Substitutions in a nanobody against Listeria Immunity protein 26

Target, Immunity protein 26 from Listeria (possibly one domain of it): MNIDKSKANIDLKKVFKVGSVFQIYLSDINKFAYGFVIKEDGPFNLIAYLNSFTSEALDKEKIHEYINLKKVCMVADSGLTGVLNGEWEKISEVNDRIFSEEEIGQLEYVHARNGGLLRPNEWTYKKIIGDPMSGVMDGETISLKEAKQINNPCGSPGQGWIEGFLTYIAEGKTVVDYLTRII

Starting nanobody (VHH): EVQLVESGGGLVQPGGSLRLSCAASGRTFSINVMAWFRQAPGQEREFVAGIQLYDGRTLYADSVRGRFTNSRDNSKNTLYLQMNSLRAEDTAVYYCAAHDGSFRGGEIFAYFMDYWGQGTLVTVSS

A model of the two together, with the target as the first chain:
């Protein structure tokens, strides 16, 4: 059955705010994943995704424990299609101060760019600090080895990209592996 | 699944105009960003123009700003690229691409694209 976003009746303000916790079902690997909102600023929606992938849904106490420990595999400025279509189910709400403004400002993001169809093996990696949407031209050029240590993508990925990446991490791969996959 | 089909490419003289079309079909409810990329022989693929469908916001590469205009027809799920004042350096294969995320802060990333068209050739020569 197709989901018709034009008929969605979700009041975003009731569902989406700092501290909201969403359950995500990764159907390709039949596992549950979780994200929680760490910053909301008009069009920008930073969500932290837990480094936990289980066949059965976790209870709220375990989810909150992992959030408080910051057991996170990715932070991304995230598209809201999964929230709007109801596939990312809000299951709880946590305290709004898990990540401080200082900690958010120190987050590192990775950008990867290749030479396109003519030069597909020529990759350049950049590190961006504090704002995943800041100018990548001003980012620090880094090695592949360093790039593989950063799990936070630049830009504002949508539901499909995020679920695909969480599937990659659940299987032990890195964000750079996903960014450099054949498109 | 989504299919993107470009059309409208061809041969045009410098200073001329063309309008490219990208028709989206299939499960298009998940598309929020549509964009044009181009690739000339021996060159890297480059971003040309994009649109965010939710709010209509557009973005243009500096090389085409003021000459190219995105528009859309929501009833047909079609993105248009009006290309005016064409130059020889605009010669390329133009690709339509789409994904369900967003762009903010001035950049559209090729690696977020979930769907790509087959390309349409634009040749600008005397």
């Amino acid at each position: 059955m197709n989901i018709d976003k034009s008929k969605a009746n979700i009041d975003l303000k009731k569902v989406f705010k700092v501290g909201s916790v969403f359950q995500i079902y990764l159907s390709d690997i039949n596992k549950f994943a979780y994200g929680f909102v760490i910053k909301e600023d008009g069009p920008f929606n930073l969500i932290a995704y837990l480094n936990s992938f289980t066949s059965e849904a976790l209870d709220k106490e375990k989810i909150h424990e992992y959030i408080n420990l910051k057991k996170v595999c990715m932070v991304a400025d995230s598209g809201l299609t999964g929230v709007l279509n109801g596939e990312w189910e809000k299951i709880s709400e946590v305290n709004d101060r898990i990540f401080s403004e200082e900690e958010i400002g120190q987050l590192e993001y990775v950008h990867a760019r290749n030479g396109g169809l003519l030069r597909p093996n020529e990759w350049t990696y950049k590190k961006i600090i504090g704002d995943p949407m800041s100018g990548v031209m001003d980012g620090e050029t880094i090695s592949l080895k360093e790039a593989k240590q950063i799990n936070n993508p630049c830009g504002s990925p949508g539901q499909g990209w995020i679920e695909g990446f969480l599937t990659y991490i659940a299987e032990g791969k890195t964000v750079v592996d996903y960014l450099t996959r054949i498109i | 699944e989504v299919q993107l089909v470009e059309s409208g490419g061809g041969l045009v003289q410098p200073g001329g105009s063309l309008r490219l079309s990208c028709a989206a079909s299939g499960r298009t409810f998940s598309i929020n960003v549509m964009a044009w990329f181009r690739q000339a022989p021996g060159q890297e693929r480059e971003f040309v123009a994009g649109i965010q469908l939710y709010d209509g916001r557009t973005l243009y590469a500096d090389s085409v700003r003021g000459r190219f205009t995105n528009s859309r027809d929501n009833s047909k799920n079609t993105l248009y690229l009006q290309m005016n004042s064409l130059r020889a350096e605009d010669t390329a294969v133009y690709y339509c691409a789409a994904h369900d995320g967003s762009f903010r802060g001035g950049e559209i990333f090729a690696y977020f694209m979930d769907y790509w068209g087959q390309g349409t050739l634009v040749t600008v020569s005397s």

The site on the target includes a loop from C154 to G158 that leads into helical residues Q159 to W161. Around it lie the aromatic F44 and H111, the acidic D41, D77 and E87, and the polar T81 and N85. Residues are numbered sequentially along each chain, not by an antibody scheme. All structures and binding effects here are computed, and none is measured. The starting nanobody cannot be placed on the target with confidence.

Round 1 makes R27K in CDR1, and as a result predicted affinity is neither gained nor lost. Lysine keeps the positive charge of arginine and forms no consistent contact with the target. The starting sequence remains the best design so far.

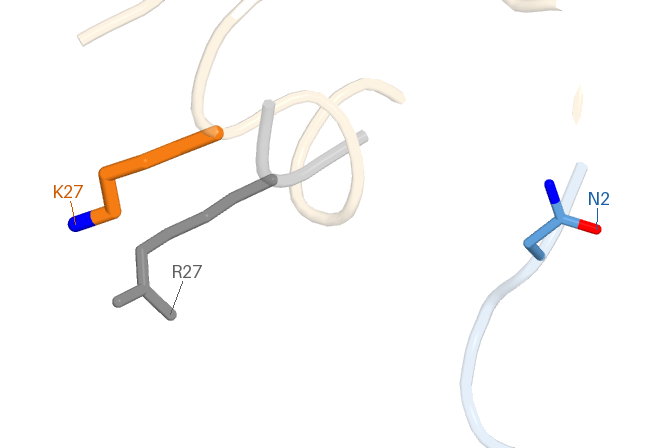
R27K near target N2, with the old side chain in gray, the new one in orange and the target in blue. The close-ups each come from a single predicted structure, whose polar contacts are dashed; the text counts only contacts that most of the models share.

Round 2 makes S102Y in CDR3, after which the nanobody is predicted to bind far more strongly. Where there was no reliable pose, Y102 now rests against target F44, G79 and S156, and its backbone hydrogen bonds to the backbone of S156. Serine has the same backbone groups, so the likely difference is the ring, which can cover nonpolar surface at F44 and may hold the two loops in register. S102Y is carried forward.

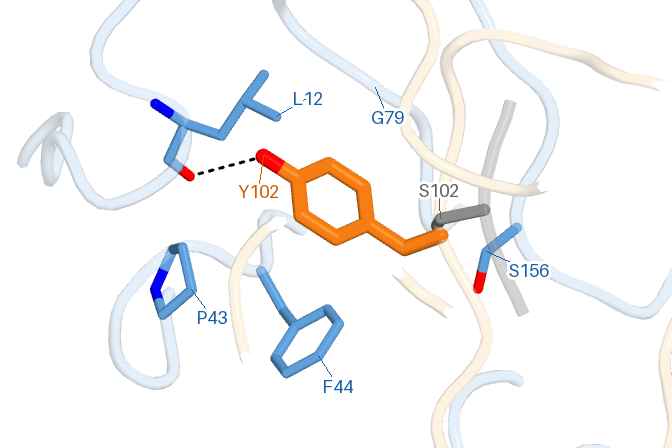
S102Y with target L12, P43, F44, G79 and S156.

Round 3 makes F29S in CDR1, and the target is expected to be bound less well than by the best design so far. F29 lies against target I10 and N85, whereas S29 makes a backbone hydrogen bond with target K7. The pose moves: binder L53 reaches target I3, but binder N32 leaves target L12 and binder Y54 leaves target K13 and F44. A small polar side chain may be too little to steady CDR1, and F29 stays.

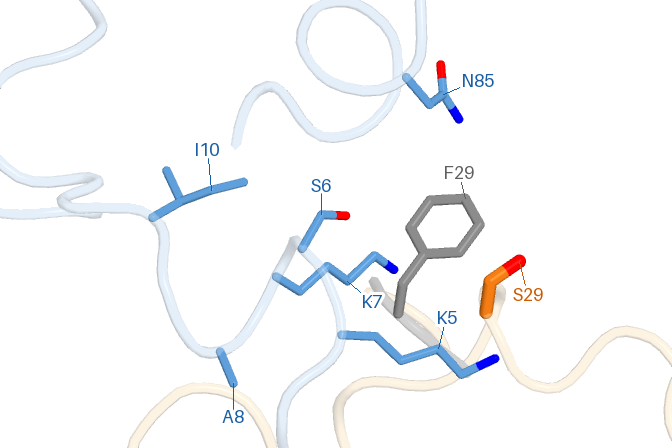
F29S with target K5, S6, K7, A8, I10 and N85.

Round 4 makes S30Y in CDR1, with no clear gain or loss of computed affinity. S30 only grazes target I10 and T81, while the tyrosine lies along the helical T81, L84 and N85. In exchange, binder F29 loses target I10 and N85, and binder N32 loses target L12. The new ring seems to trade one set of contacts for another, and it is not kept.

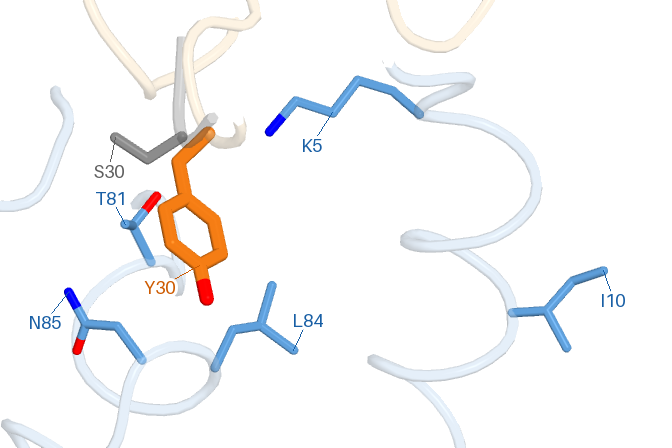
S30Y with target K5, I10, T81, L84 and N85.

Round 5 makes G105V in CDR3, and the modelled nanobody binds more weakly. Glycine brushes target G135 and valine brushes M133, so neither offers much direct contact. The pose shifts, bringing binder N77 onto target M1 while binder F29 loses target I10 and binder N32 and Y54 lose target L12. A branched side chain may restrict a loop shape that glycine allows. G105 stays.

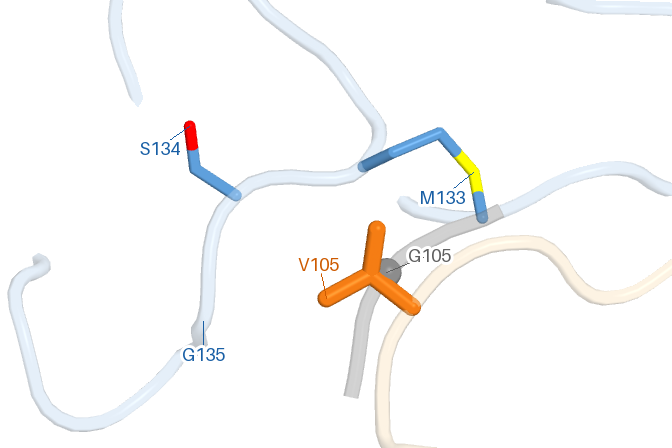
G105V with target M133, S134 and G135.

Round 6 makes Y54G+F109Y+F112E, and the target is predicted to be bound far worse than by the best design so far. Beforehand, Y54 in CDR2 meets target L12, K13, P43 and F44. In CDR3, F109 meets target H111, M137 and G155, and F112 covers target P153 through P157 and W161. The variant has no dependable pose. Removing one ring and putting a charge against proline and tryptophan are both plausible costs, but the substitutions cannot be judged separately. None is kept.

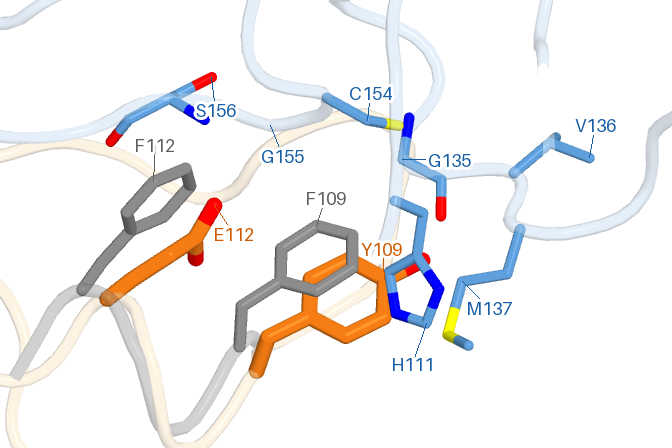
F112E and F109Y laid onto the earlier design's pose, with target H111, G135, V136, M137, C154, G155 and S156.

Round 7 makes F29I+L53S+D114E, which leaves predicted affinity about where it is. I29 stays hydrophobic but touches target I3 in place of I10 and N85, and binder position 53 in CDR2 has no lasting contact either way. In CDR3, E114 keeps the aspartate's contact with target G160, reaches W161 and hydrogen bonds to its backbone. Binder N32 and Y54 lose target L12, and Y54 also loses K13. Gains and losses may cancel, and the set is dropped.

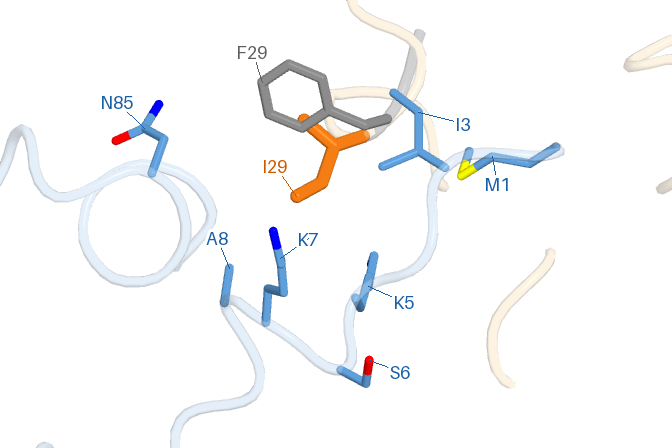
F29I with target M1, I3, K5, S6, K7, A8 and N85.

Round 8 makes Y54G+H99D+Y102S, after which the nanobody is computed to bind far more weakly. Binder Y54 and Y102 both lean on target F44, and both rings are removed. H99 in CDR3, which only skims target S156 and G158, becomes acidic. No trustworthy pose remains. Undoing round 2 could be enough to explain this, though the other substitutions may contribute. All are discarded.

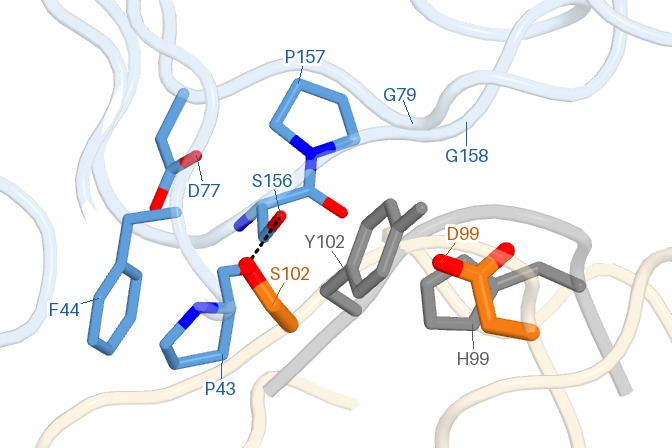
Y102S and H99D with target P43, F44, D77, G79, S156, P157 and G158.

Round 9 makes F103Y in CDR3, and the target is expected to be bound far worse than by the best design so far. F103 has no stable contact with the target, yet adding a hydroxyl leaves the complex without a reliable pose. The contacts do not explain this. The phenyl ring might support the fold of CDR3 itself, and it stays.

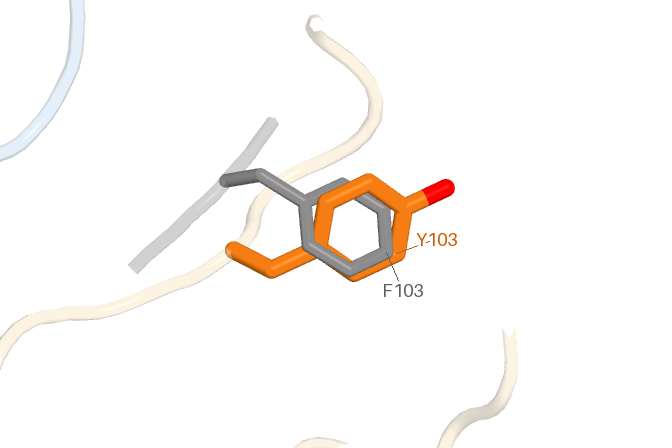
F103Y, with no target residue close enough to be drawn.

Round 10 makes Y54N+H99W+R104N, and as a result much predicted affinity is lost. R104 in CDR3 forms a salt bridge with target D41 and lies against F44 and M133, a mixed surface that suits a long side chain with a positive tip. Asparagine has neither the reach nor the charge. The variant also gives up the Y54 ring and adds bulk at binder position 99, and it cannot be placed with confidence. Any of these changes could be responsible, and none is kept.

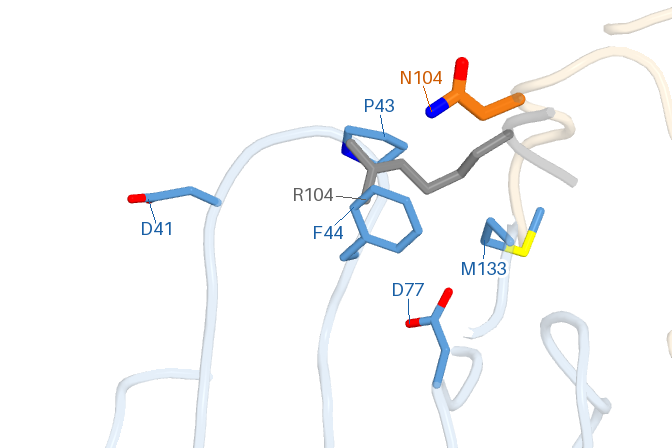
R104N with target D41, P43, F44, D77 and M133.

Round 11 makes Y111I in CDR3, and the nanobody is predicted to bind far more weakly. Binder Y111 sits against target H111, L179 and I183 and has a backbone hydrogen bond with W161. With isoleucine there is no settled pose. Because this substitution stands alone, it suggests that hydrophobicity is not enough here, and that tyrosine's flat ring, reach or hydroxyl matters. Y111 stays.

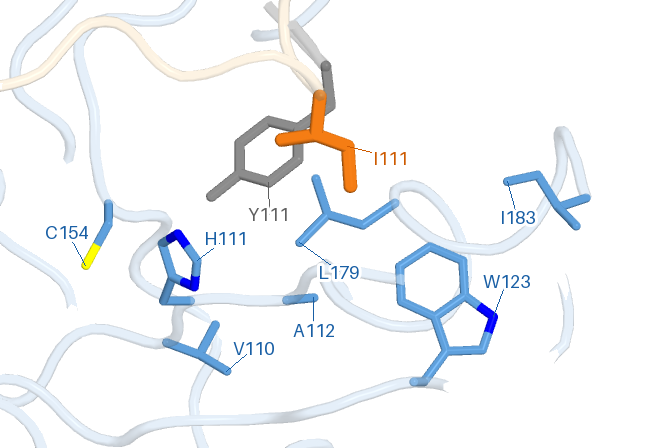
Y111I with target V110, H111, A112, W123, C154, L179 and I183.

Round 12 makes S30D+N32I+F112H, and in the model the target is bound far worse than by the best design so far. Before the change, S30 lightly touches target I10 and T81, N32 meets target L12, and F112 covers the target's P153 to P157 loop and W161. Afterwards the pose is undetermined. The more polar histidine may suit that surface poorly, but the CDR1 substitutions could matter as much. The set is dropped.

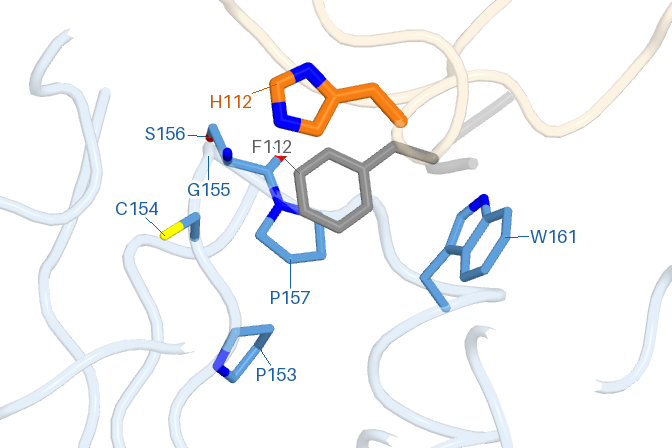
F112H with target P153 through P157 and W161.

Round 13 makes R27Q+Y102D+D114Y, with a large loss of computed affinity. It removes the charge that pairs binder R27 with target E87, replaces the ring against target F44 with a carboxylate, and puts a bulky ring where D114 meets target G160. No credible pose results. This fits a need for the ring at binder position 102 without isolating it, and nothing is carried forward.

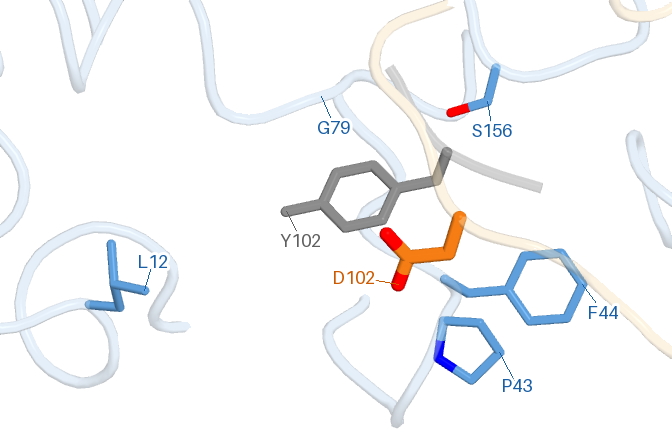
Y102D with target L12, P43, F44, G79 and S156.

Round 14 makes L53S+D100G+F112L, after which the nanobody is predicted to bind more strongly. Binder position 53 still has no regular contact. D100 in CDR3 meets target T81, G158 and Q159 and hydrogen bonds to the Q159 backbone, whereas glycine only grazes T81 and G158. L112 keeps target G155, S156, P157 and W161 but no longer reaches P153 or C154.

The pose also shifts. Binder E107 and F109 gain target V136 and binder Y111 gains target A112, while E107 gives up a salt bridge with target R113. Smaller side chains may let CDR3 seat better, although this round cannot credit any one of them. All three substitutions are carried forward.

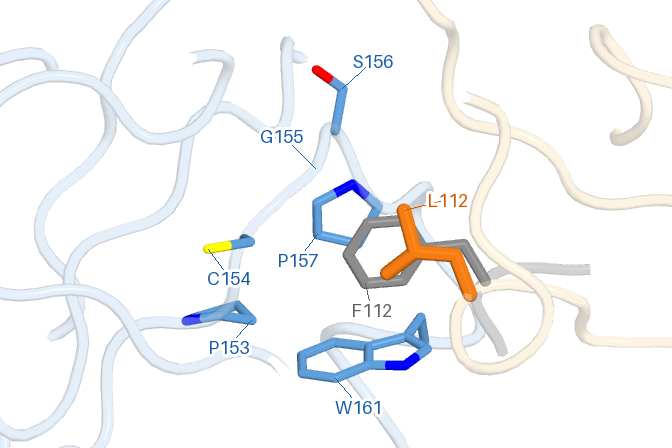
F112L with target P153 through P157 and W161.

Round 15 makes D114E, and the target is expected to be bound better than by the best design so far. In the current pose, D114 touches target G160 and hydrogen bonds to the W161 backbone. E114 bonds to the G160 backbone and lies against both residues, while binder Y102 loses target G79 and binder Y111 loses target A112. The charge is unchanged, so the extra methylene probably improves the fit at the start of this helix, where backbone amides can welcome a carboxylate. In round 7, the accompanying substitutions or the earlier pose may have hidden this benefit. D114E is carried forward.

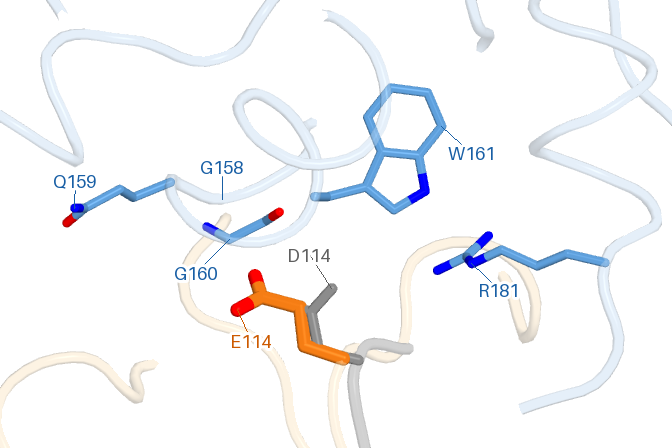
D114E with target G158, Q159, G160, W161 and R181.

Round 16 makes N32F in CDR1, and as a result predicted affinity falls sharply. N32 by now has no persistent target contact, and the phenylalanine reaches target T81. Binder Y102 regains target G79 and hydrogen bonds to the backbone of target N45, while binder F29 loses target N85. These contacts do not account for so large a drop, though the ring may disturb CDR1. N32 stays.

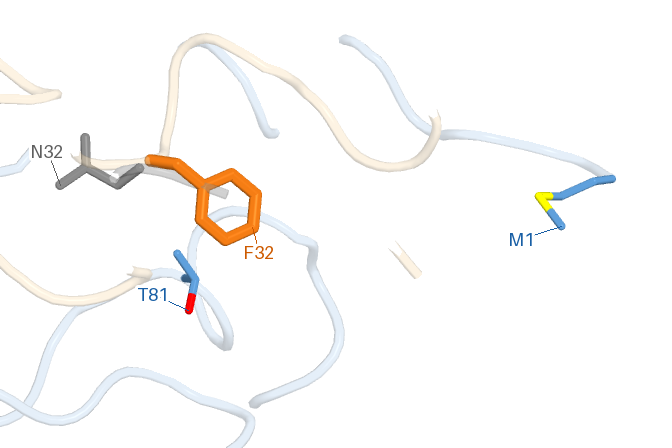
N32F with target M1 and T81.

Round 17 makes Y54G+G105D+L112Y, and the modelled nanobody binds far more weakly. The Y54 ring against target P43 and F44 is removed, an acid replaces the glycine beside target M133, and a larger, more polar ring replaces the leucine against target G155 to P157 and W161. The variant cannot be placed reliably. Each change is a possible cause, and none is kept.

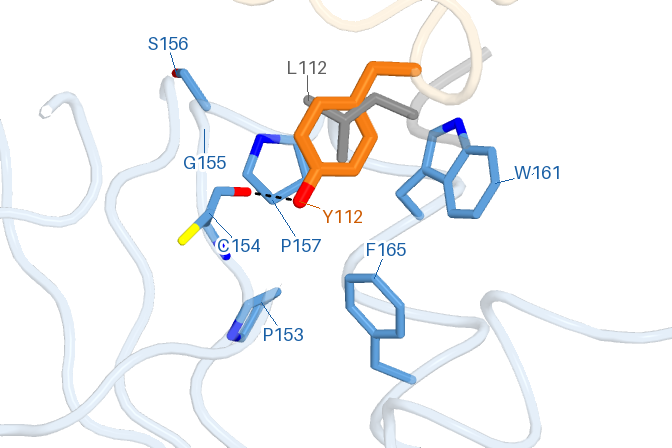
L112Y with target P153 through P157, W161 and F165.

Round 18 makes L112F, and the target is predicted to be bound worse than by the best design so far. Phenylalanine keeps the leucine's contacts and recovers target P153 and C154, but binder E114 no longer lies against target W161. This reversal isolates part of round 14 and favors leucine in the present background. The larger ring touches more of the target, but apparently at its neighbor's expense. L112 stays.

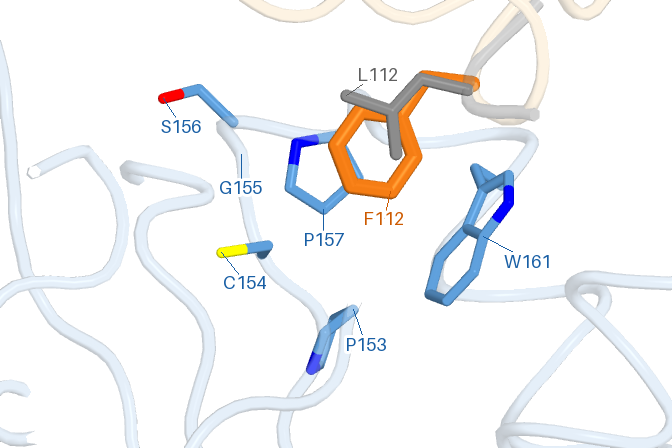
L112F with target P153 through P157 and W161.

The best design overall comes from round 15. It carries L53S+D100G+S102Y+F112L+D114E and is predicted to bind far better than the start, with a confidently modelled interface.

Final nanobody: EVQLVESGGGLVQPGGSLRLSCAASGRTFSINVMAWFRQAPGQEREFVAGIQSYDGRTLYADSVRGRFTNSRDNSKNTLYLQMNSLRAEDTAVYYCAAHGGYFRGGEIFAYLMEYWGQGTLVTVSS

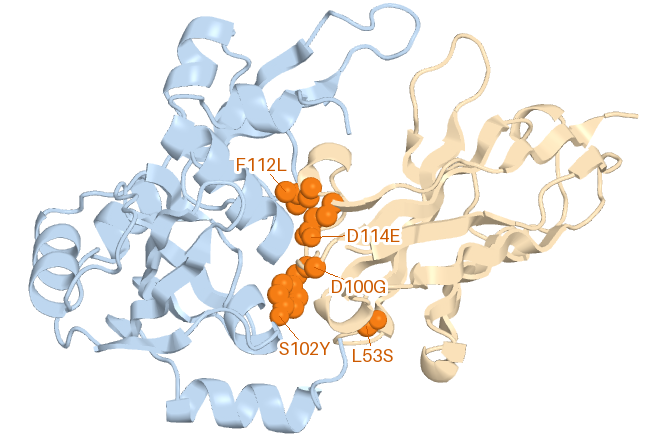
The whole final complex, with the target in pale blue, the binder in pale orange and the side chains that differ from the start as orange spheres.

The predictions favor an interface carried by CDR3 along target C154 to W161. They favor tyrosine at binder position 102, against target F44 and paired with the S156 backbone, and tyrosine at 111, against target H111 and L179 and hydrogen bonded to the C154 backbone. Beside target W161, they prefer leucine to phenylalanine at binder position 112 and glutamate to aspartate at 114. In CDR1, position 29 appears to want a hydrophobic side chain.

Other contacts appear in the final model without their contribution being isolated. Binder Y54 rests on target P43 and F44, binder F109 on target H111, C154 and G155, and framework W116 on target I183. Salt bridges join binder R104 to target D41 and D77, binder R27 to target E87, and framework E44 to target R113.

On the binder, the predictions argue against serine at 29, phenylalanine at 32, tyrosine at 103, valine at 105 and isoleucine at 111. Combinations that strip the ring from 54 or 102, or put a polar or charged side chain at 112, also fare badly. Added bulk and extra contacts do not reliably improve predicted binding, and residues that hardly touch the target can still be costly to change.